# Designing a minibinder for a thioredoxin family protein

The target is a thioredoxin family protein from Candidatus Saccharibacteria.

Target sequence: MRVVMVYREKSEHRMAVETFLREYRYRTGREIETLDPDTREGVAFCRLYDIVEYPTIVAVTDDGVLYQRWRGAQLPTINEVQSAALA

Starting binder sequence: SPDDEAEHALALLRVLFRNPGLTPEERRRFVRLLRRARRSGDYAAFRRAVKDFLERRREERRAAQ

Co-folded model of the target and the binder:
Amino acid sequence: MRVVMVYREKSEHRMAVETFLREYRYRTGREIETLDPDTREGVAFCRLYDIVEYPTIVAVTDDGVLYQRWRGAQLPTINEVQSAALA
Amino acid sequence: SPDDEAEHALALLRVLFRNPGLTPEERRRFVRLLRRARRSGDYAAFRRAVKDFLERRREERRAAQ
Repeated sequence: MRVVMVYREKSEHRMAVETFLREYRYRTGREIETLDPDTREGVAFCRLYDIVEYPTIVAVTDDGVLYQRWRGAQLPTINEVQSAALA
Repeated sequence: SPDDEAEHALALLRVLFRNPGLTPEERRRFVRLLRRARRSGDYAAFRRAVKDFLERRREERRAAQ
């Protein structure tokens, strides 16, 4: 699975998201791809997966099908995201 | 504008192509569809083709369960 964190650096959620990303890397040895929803690629990604709220984490299959989504400021646990990434 | 449409279509192609499970045949198909969109100016058809592909793949995965 490919995991993507969609968030804005200039939002009230920045610190919580970046803390989550550092902890995920520390605990799992893996990184989560990040995406700014206001970039051209970010707009395309959000339209493709119907992402309308930030932050949002998605896990997608190797052929691009949405597997799991966690939307909103209450982030999932590291274990939940790691389990989706390994599924 | 035509240049903005082209840039959006390229961005969508890059998003799609970050998925490693796409076959070489699928990648060639979408490159050809993008080239067709560039010649005709009909980028909406290209965007629809991408969404239809992913929806069909989602349906196939669901049916295989």

All structures and binding outcomes here are in silico predictions, judged by a model's score for the interface rather than measured.

## Helix 1 and the adjoining loop

What does Asp4Leu/Arg18Lys/Pro20Gly do to the starting binder? Its Asp4 has no regular partner, Arg18 lies near the target's similarly charged Arg2, and Pro20 rests against target Asp62.

The variant underperforms badly in silico, and the model cannot place it reliably. Trading rigid proline for flexible glycine may loosen the loop, but the three changes cannot be separated. The starting binder remains the parent sequence, the design on which each round builds.

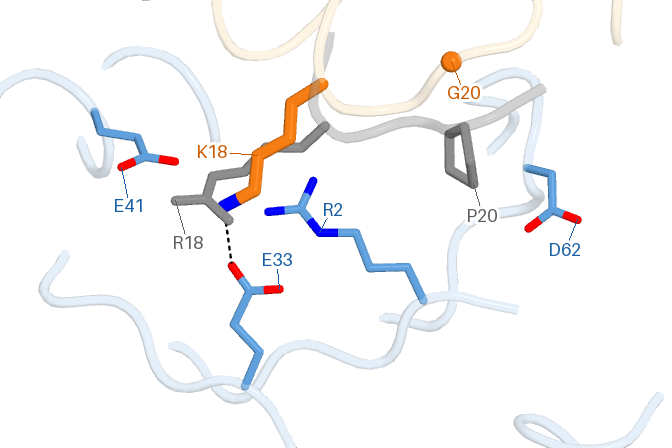
Arg18Lys and Pro20Gly, with old side chains in gray and new ones in orange, near target Arg2, Glu33, Glu41 and Asp62 in blue. These views use one predicted model apiece and draw its polar contacts as dashes; the description keeps to bonds found in a majority of the models.

How does Leu12Gly/Arg18Ile/Leu22Val fare? Binder Leu12 contacts target Leu48, Arg18 neighbors target Arg2, and Leu22 grazes target Asp62 and Asp63.

The combination is predicted to be very damaging, with no dependable binding mode. Glycine removes a hydrophobic side chain and tends to weaken helices, making it a plausible but unproven cause.

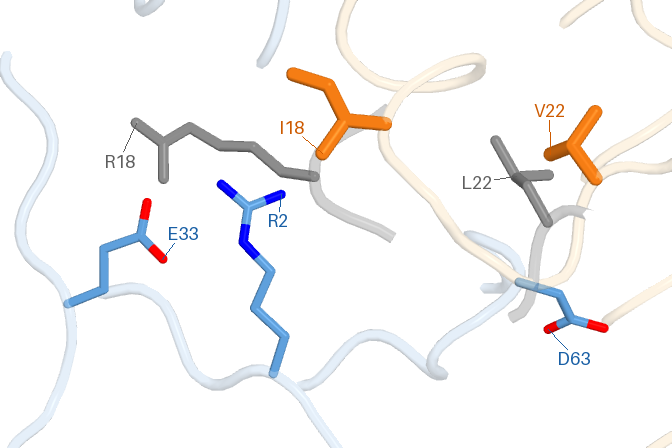
Arg18Ile and Leu22Val beside target Arg2, Glu33 and Asp63.

What follows from His8Phe/Asn19Leu/Ala63Arg? Binder His8 brushes target Arg40, while Asn19 hydrogen-bonds to target Arg2 and lies against Asp63 and Gly64. The binder's Ala63, on helix 3, has no lasting contact.

This design is far inferior by the score, and its placement is uncertain. The loss of asparagine's polar amide could contribute, although this round does not isolate it.

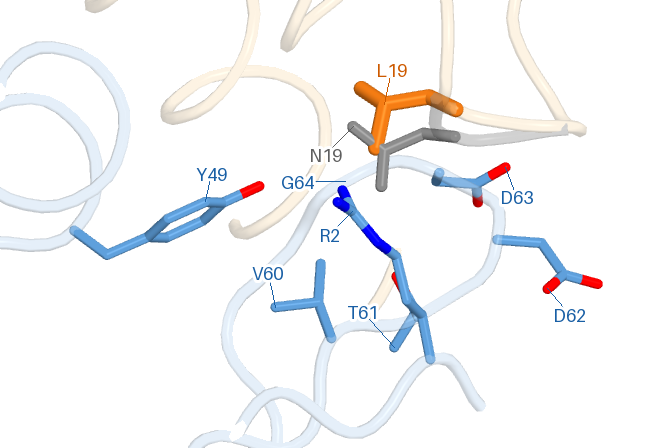
Asn19Leu among target Arg2, Tyr49 and the stretch from Val60 to Gly64.

## Helix 3 and the target's loop

What happens when Arg61Glu reverses a charge? Binder Arg61 lies against target Thr61 and Val65 and forms a salt bridge with Asp63.

The change is predicted to be severely harmful, and no convincing complex emerges. Glutamate probably turns attraction to target Asp63 into repulsion.

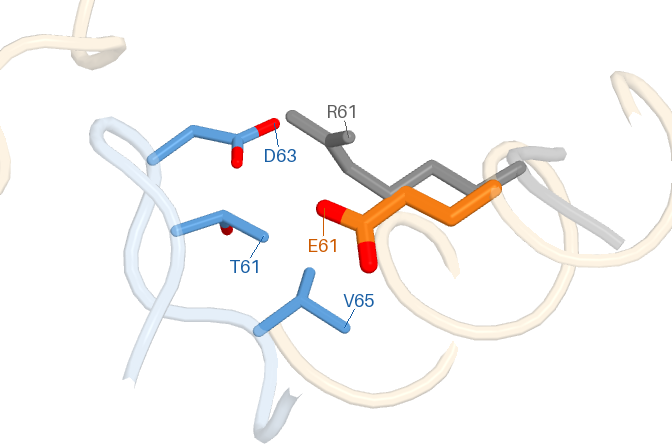
Arg61Glu overlaid on the earlier pose, with target Thr61, Asp63 and Val65.

How does Arg58Gln, one helical turn away, compare? Binder Arg58 leans on target Val65.

It is predicted to be tolerated, scoring about the same, and the parent sequence stays. Glutamine keeps the Val65 contact and hydrogen-bonds to the backbone of target Leu66, so a positive charge seems unnecessary here.

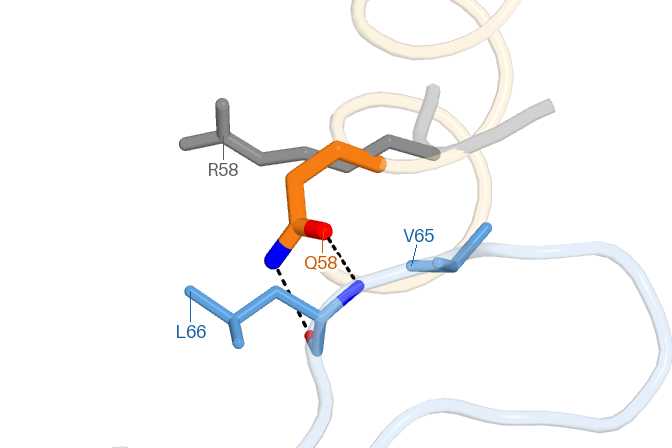
Arg58Gln next to target Val65 and Leu66.

## Along helices 1 and 3

What is the effect of Leu12Lys? On helix 1, binder Leu12 meets the target's Leu48.

The variant falls far below the parent sequence by the score and has no well-defined position on the target. The likely reason is that a charged amine is costly to bury where two nonpolar side chains met.

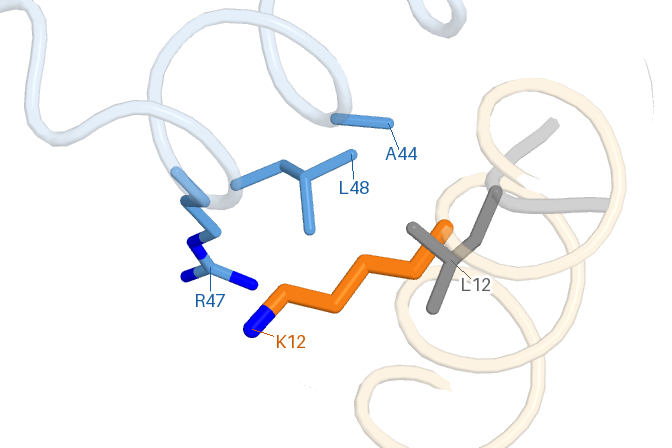
Leu12Lys facing target Ala44, Arg47 and Leu48.

And Arg14Met, on the same helix? Binder Arg14 makes no consistent contact with the target.

This is predicted to be harmless, but it brings no gain and is not kept. Methionine finds no partner either, suggesting that the position contributes little to the interface.

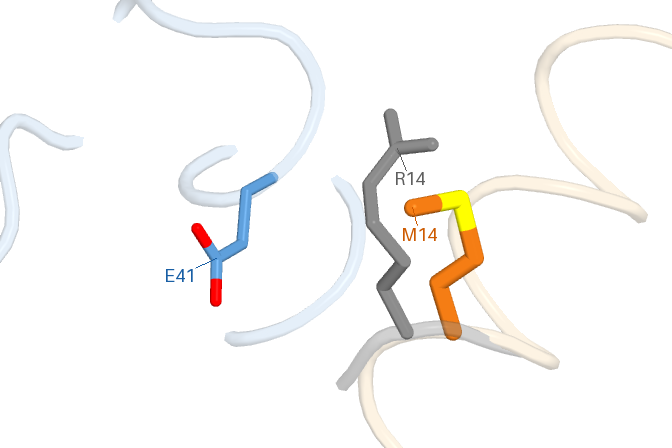
Arg14Met shown with target Glu41.

What does Lys51Leu do on helix 3? Binder Lys51 hydrogen-bonds to the backbone of target Arg47, lies along Leu48 and forms a salt bridge with Asp50.

The design greatly underperforms in silico, leaving the model unsure where it sits. Leucine can mimic lysine's hydrocarbon stem but not its charged tip, so the polar interactions are probably what is missed.

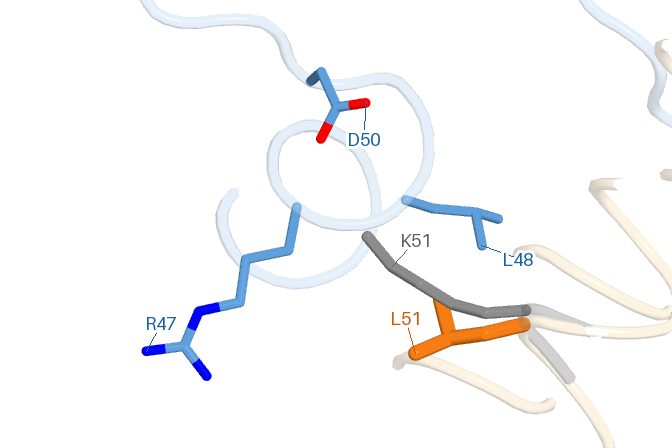
Lys51Leu superimposed on the earlier pose, near target Arg47, Leu48 and Asp50.

How does the binder respond to Arg57Met? Its Arg57 touches target Val65 and Asp63, forming a salt bridge with the latter.

The change is predicted to be highly damaging and yields no trustworthy complex. Methionine is long and flexible but neutral, which suggests that length cannot substitute for positive charge beside target Asp63.

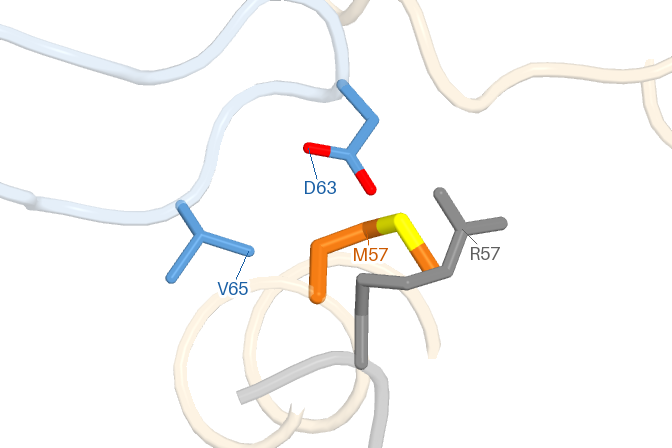
Arg57Met laid onto the earlier pose, with target Asp63 and Val65.

What comes of His8Glu on helix 1? Binder His8 makes only glancing contact with target Arg40.

This variant outperforms in silico and becomes the parent sequence. Glu8 forms a salt bridge with target Arg47, while binder Glu7 loses its bridge to target Arg40. An acidic side chain plausibly suits a target helix that displays both arginines.

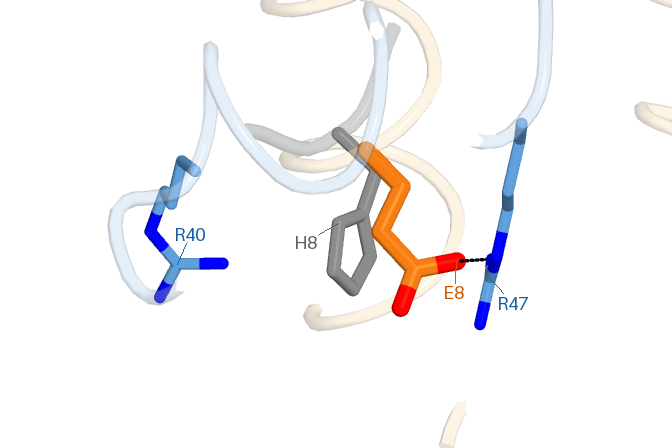
His8Glu with target Arg40 and Arg47.

## The binder's loop and the helix faces

What does Asn19Leu do on its own? In the starting complex, this binder asparagine hydrogen-bonds to target Arg2 and touches Asp63 and Gly64.

It is predicted to be very harmful, and the model finds no reliable arrangement. A purely nonpolar side chain seems ill suited to these charged groups and backbone atoms. This change may also have been enough to sink the earlier triple that contained it.

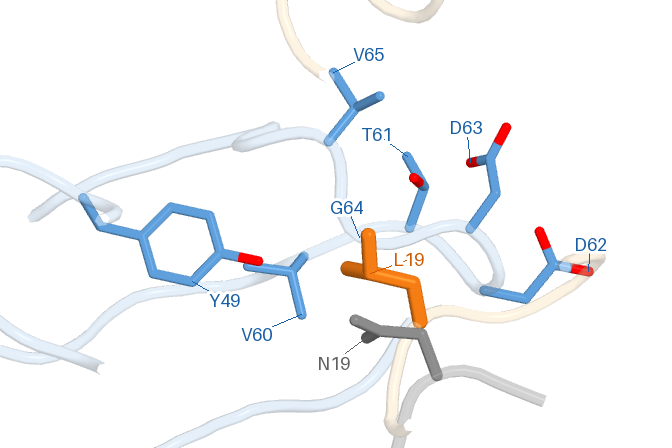
Asn19Leu overlaid on the earlier pose, beside target Tyr49 and Val60 through Val65.

How does Arg47Tyr play out on helix 3? The binder's Arg47, which happens to share its name with a target residue, has no stable contact across the interface.

The change is predicted to be advantageous and is carried forward. Tyr47 lies against target Arg47 and hydrogen-bonds to it, and binder Leu12 now reaches that arginine too. Binder Val15 loses touch with target Glu41, and Asn19 loses its hydrogen bond to target Arg2. Tyrosine probably helps by replacing a like charge with a broad surface for the target's arginine.

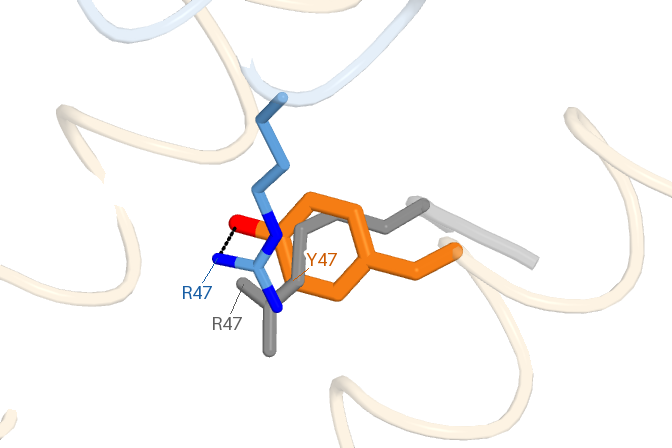
Binder Arg47Tyr opposite the target's Arg47.

What happens when Val15Trp enlarges a helix 1 side chain? Binder Val15 contacts target Phe45.

The result is superior by the score and becomes the parent sequence. Trp15 touches target Arg2, Val4, Glu33, Glu41, Phe45 and Val60, with a hydrogen bond to Glu33 and a backbone hydrogen bond to Arg2. Its large ring appears to fill a partly hydrophobic site that valine could not span.

Nearby, binder Glu5 gains a salt bridge with target Arg47, and Glu8 settles against target Arg40 and Val43. Binder Ala11, Leu12 and Asn19 lose contact with target Arg40, Arg47 and Asp63, respectively.

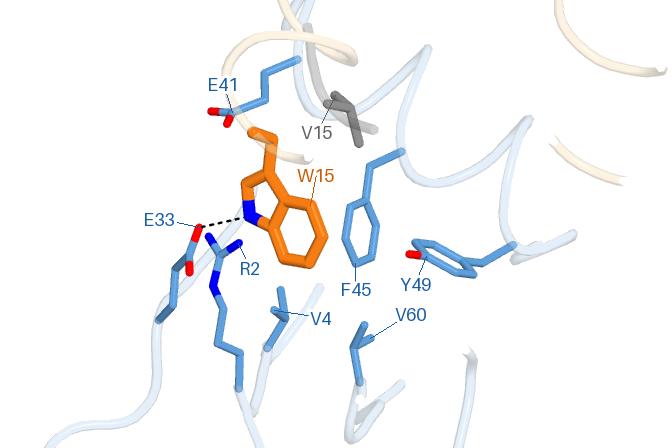
Val15Trp amid target Arg2, Val4, Glu33, Glu41, Phe45, Tyr49 and Val60.

Where does Leu12Val/Gly21Ala/Ala44Asp lead? Binder Leu12 touches target Ala44 and Leu48, and Gly21 shares a backbone-to-backbone hydrogen bond with target Asp62. The binder's own Ala44 just reaches target Arg47.

The trio is predicted to be strongly damaging. Val12 keeps target Ala44 but loses Leu48, and Ala21 trades the backbone bond for contact with target Asp63. Asp44 gains a salt bridge to target Arg47, while Trp15 leaves target Glu33 and Glu41 and hydrogen-bonds to Tyr49. Disturbed packing may outweigh the new bridge, though no single change can be blamed.

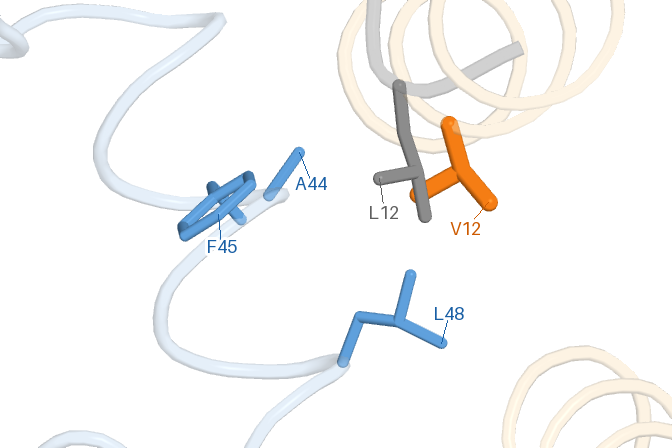
Leu12Val beside target Ala44, Phe45 and Leu48.

What about Asn19Arg in the loop? In the current parent sequence, Asn19 again hydrogen-bonds to target Arg2 and also touches Asp62.

The variant underperforms by a wide margin in silico. Arg19 hydrogen-bonds to the backbone of target Asp62 and contacts Asp63. Binder Trp15 loses its hold on target Arg2 and picks up Leu48 and Gly64, while Leu12 parts from target Ala44. In this setting, the longer side chain seems to shift helix 1 from its favored position.

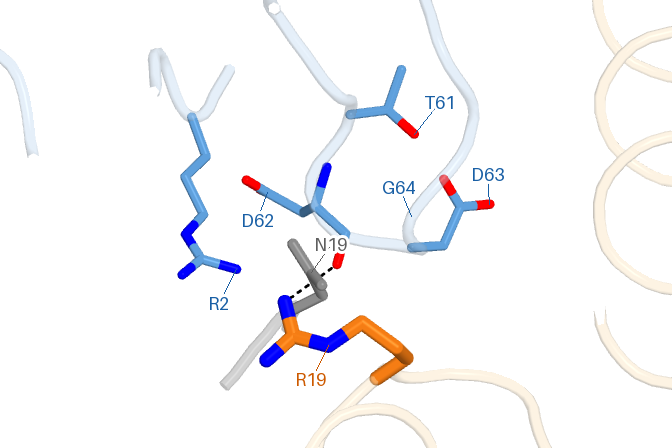
Asn19Arg near target Arg2 and Thr61 through Gly64.

How does Tyr43Trp affect the design? Binder Tyr43, on helix 3, only skims target Arg47.

It is predicted to be harmful and is dropped. Tryptophan's contact is just as marginal, so the local picture does not explain the result. The cost may be indirect: binder Trp15 loses contact with target Glu41, and binder Arg18 and Arg61 lose salt bridges to target Glu41 and Asp62, respectively.

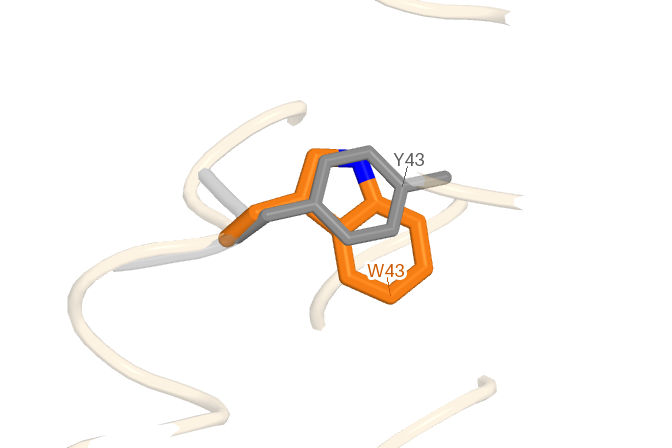
Tyr43Trp, with no target residue close enough to be drawn.

What does a ring do in the loop, with Leu22Tyr? Binder Leu22 now rests on target Asp63.

The change is predicted to be tolerated, with no real difference, and is not adopted. Tyr22 keeps that contact and adds a hydrogen bond to Asp63's backbone, but binder Pro20, Gly21 and Arg61 lose their interactions with target Asp62. Gains and losses may cancel.

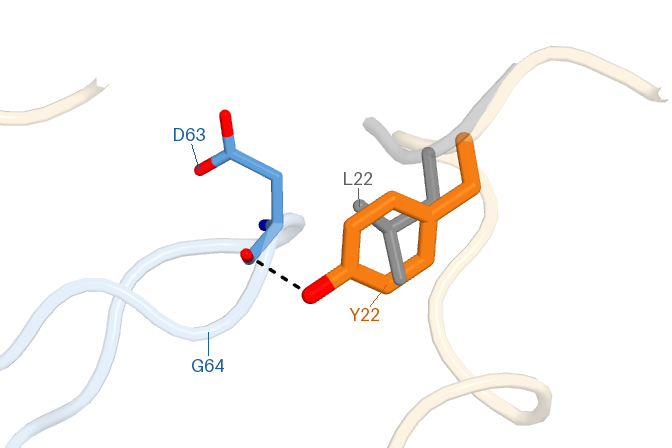
Leu22Tyr alongside target Asp63 and Gly64.

What is the joint effect of Asn19Arg/Val50Leu/Arg57Lys? Binder Asn19 engages target Arg2 and Asp62, Val50 touches target Leu48, and Arg57 contacts target Val65 and pairs with Asp63.

The combination outperforms the parent sequence in silico and is kept. Arg19 touches target Arg2 and forms a salt bridge with Asp62. Leu50 stays on target Leu48, joined by binder Tyr47, and Lys57 retains the Asp63 bridge without touching Val65. Binder Leu16 leaves target Leu48, and Pro20 and Gly21 leave target Asp62.

Since Asn19Arg alone scores far worse on the same parent sequence, its effect evidently depends on context. One or both helix 3 changes may adjust the fit so that it can pair with Asp62.

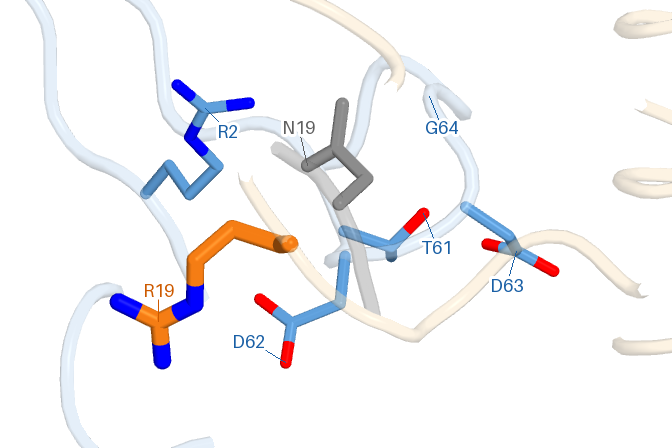
Asn19Arg with target Arg2, Thr61, Asp62, Asp63 and Gly64.

## The whole interface

The best design carries His8Glu/Val15Trp/Asn19Arg/Arg47Tyr/Val50Leu/Arg57Lys. It is far superior to the start by the score, and its interface is confidently predicted.

Final binder sequence: SPDDEAEEALALLRWLFRRPGLTPEERRRFVRLLRRARRSGDYAAFYRALKDFLERKREERRAAQ

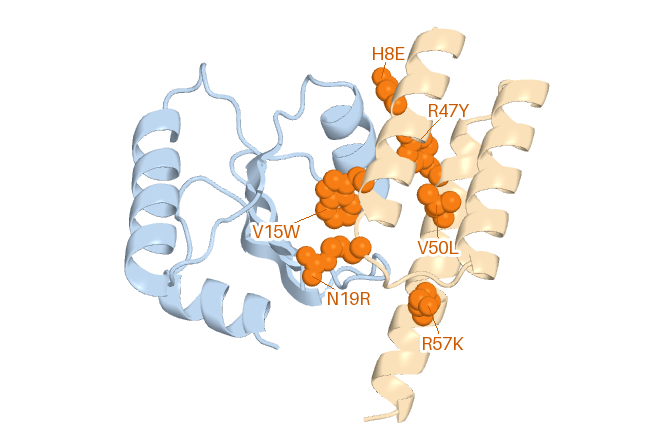
The final complex, with the target in pale blue, the binder in pale orange and side chains that differ from the start as orange spheres.

Along the target's helix, the predictions favor acidic binder residues at positions 4, 5, 7 and 8, near target Arg40 and Arg47. They also favor nonpolar or aromatic side chains around target Leu48, supplied by binder Leu12, Tyr47, Leu50 and Leu54. Binder position 15 suits a large aromatic that can donate a hydrogen bond, reaching target Val4, Phe45, Val60 and Glu33.

At the target's acidic loops, the predictions favor positive charge: binder Lys51 for target Asp50, and binder Arg61 plus lysine or arginine at 57 for target Asp63. Binder position 19 suits asparagine, with arginine favored only in the combination that includes Leu50 and Lys57. Binder positions 14, 22 and 58 accept the single changes tried.

For predicted binding, avoid removing positive charge at binder positions 51 and 57 or reversing it at 61, and avoid leucine at 19, lysine at 12 and tryptophan at 43. Shrinking Leu12 is also suspect, although it is tested only alongside other changes.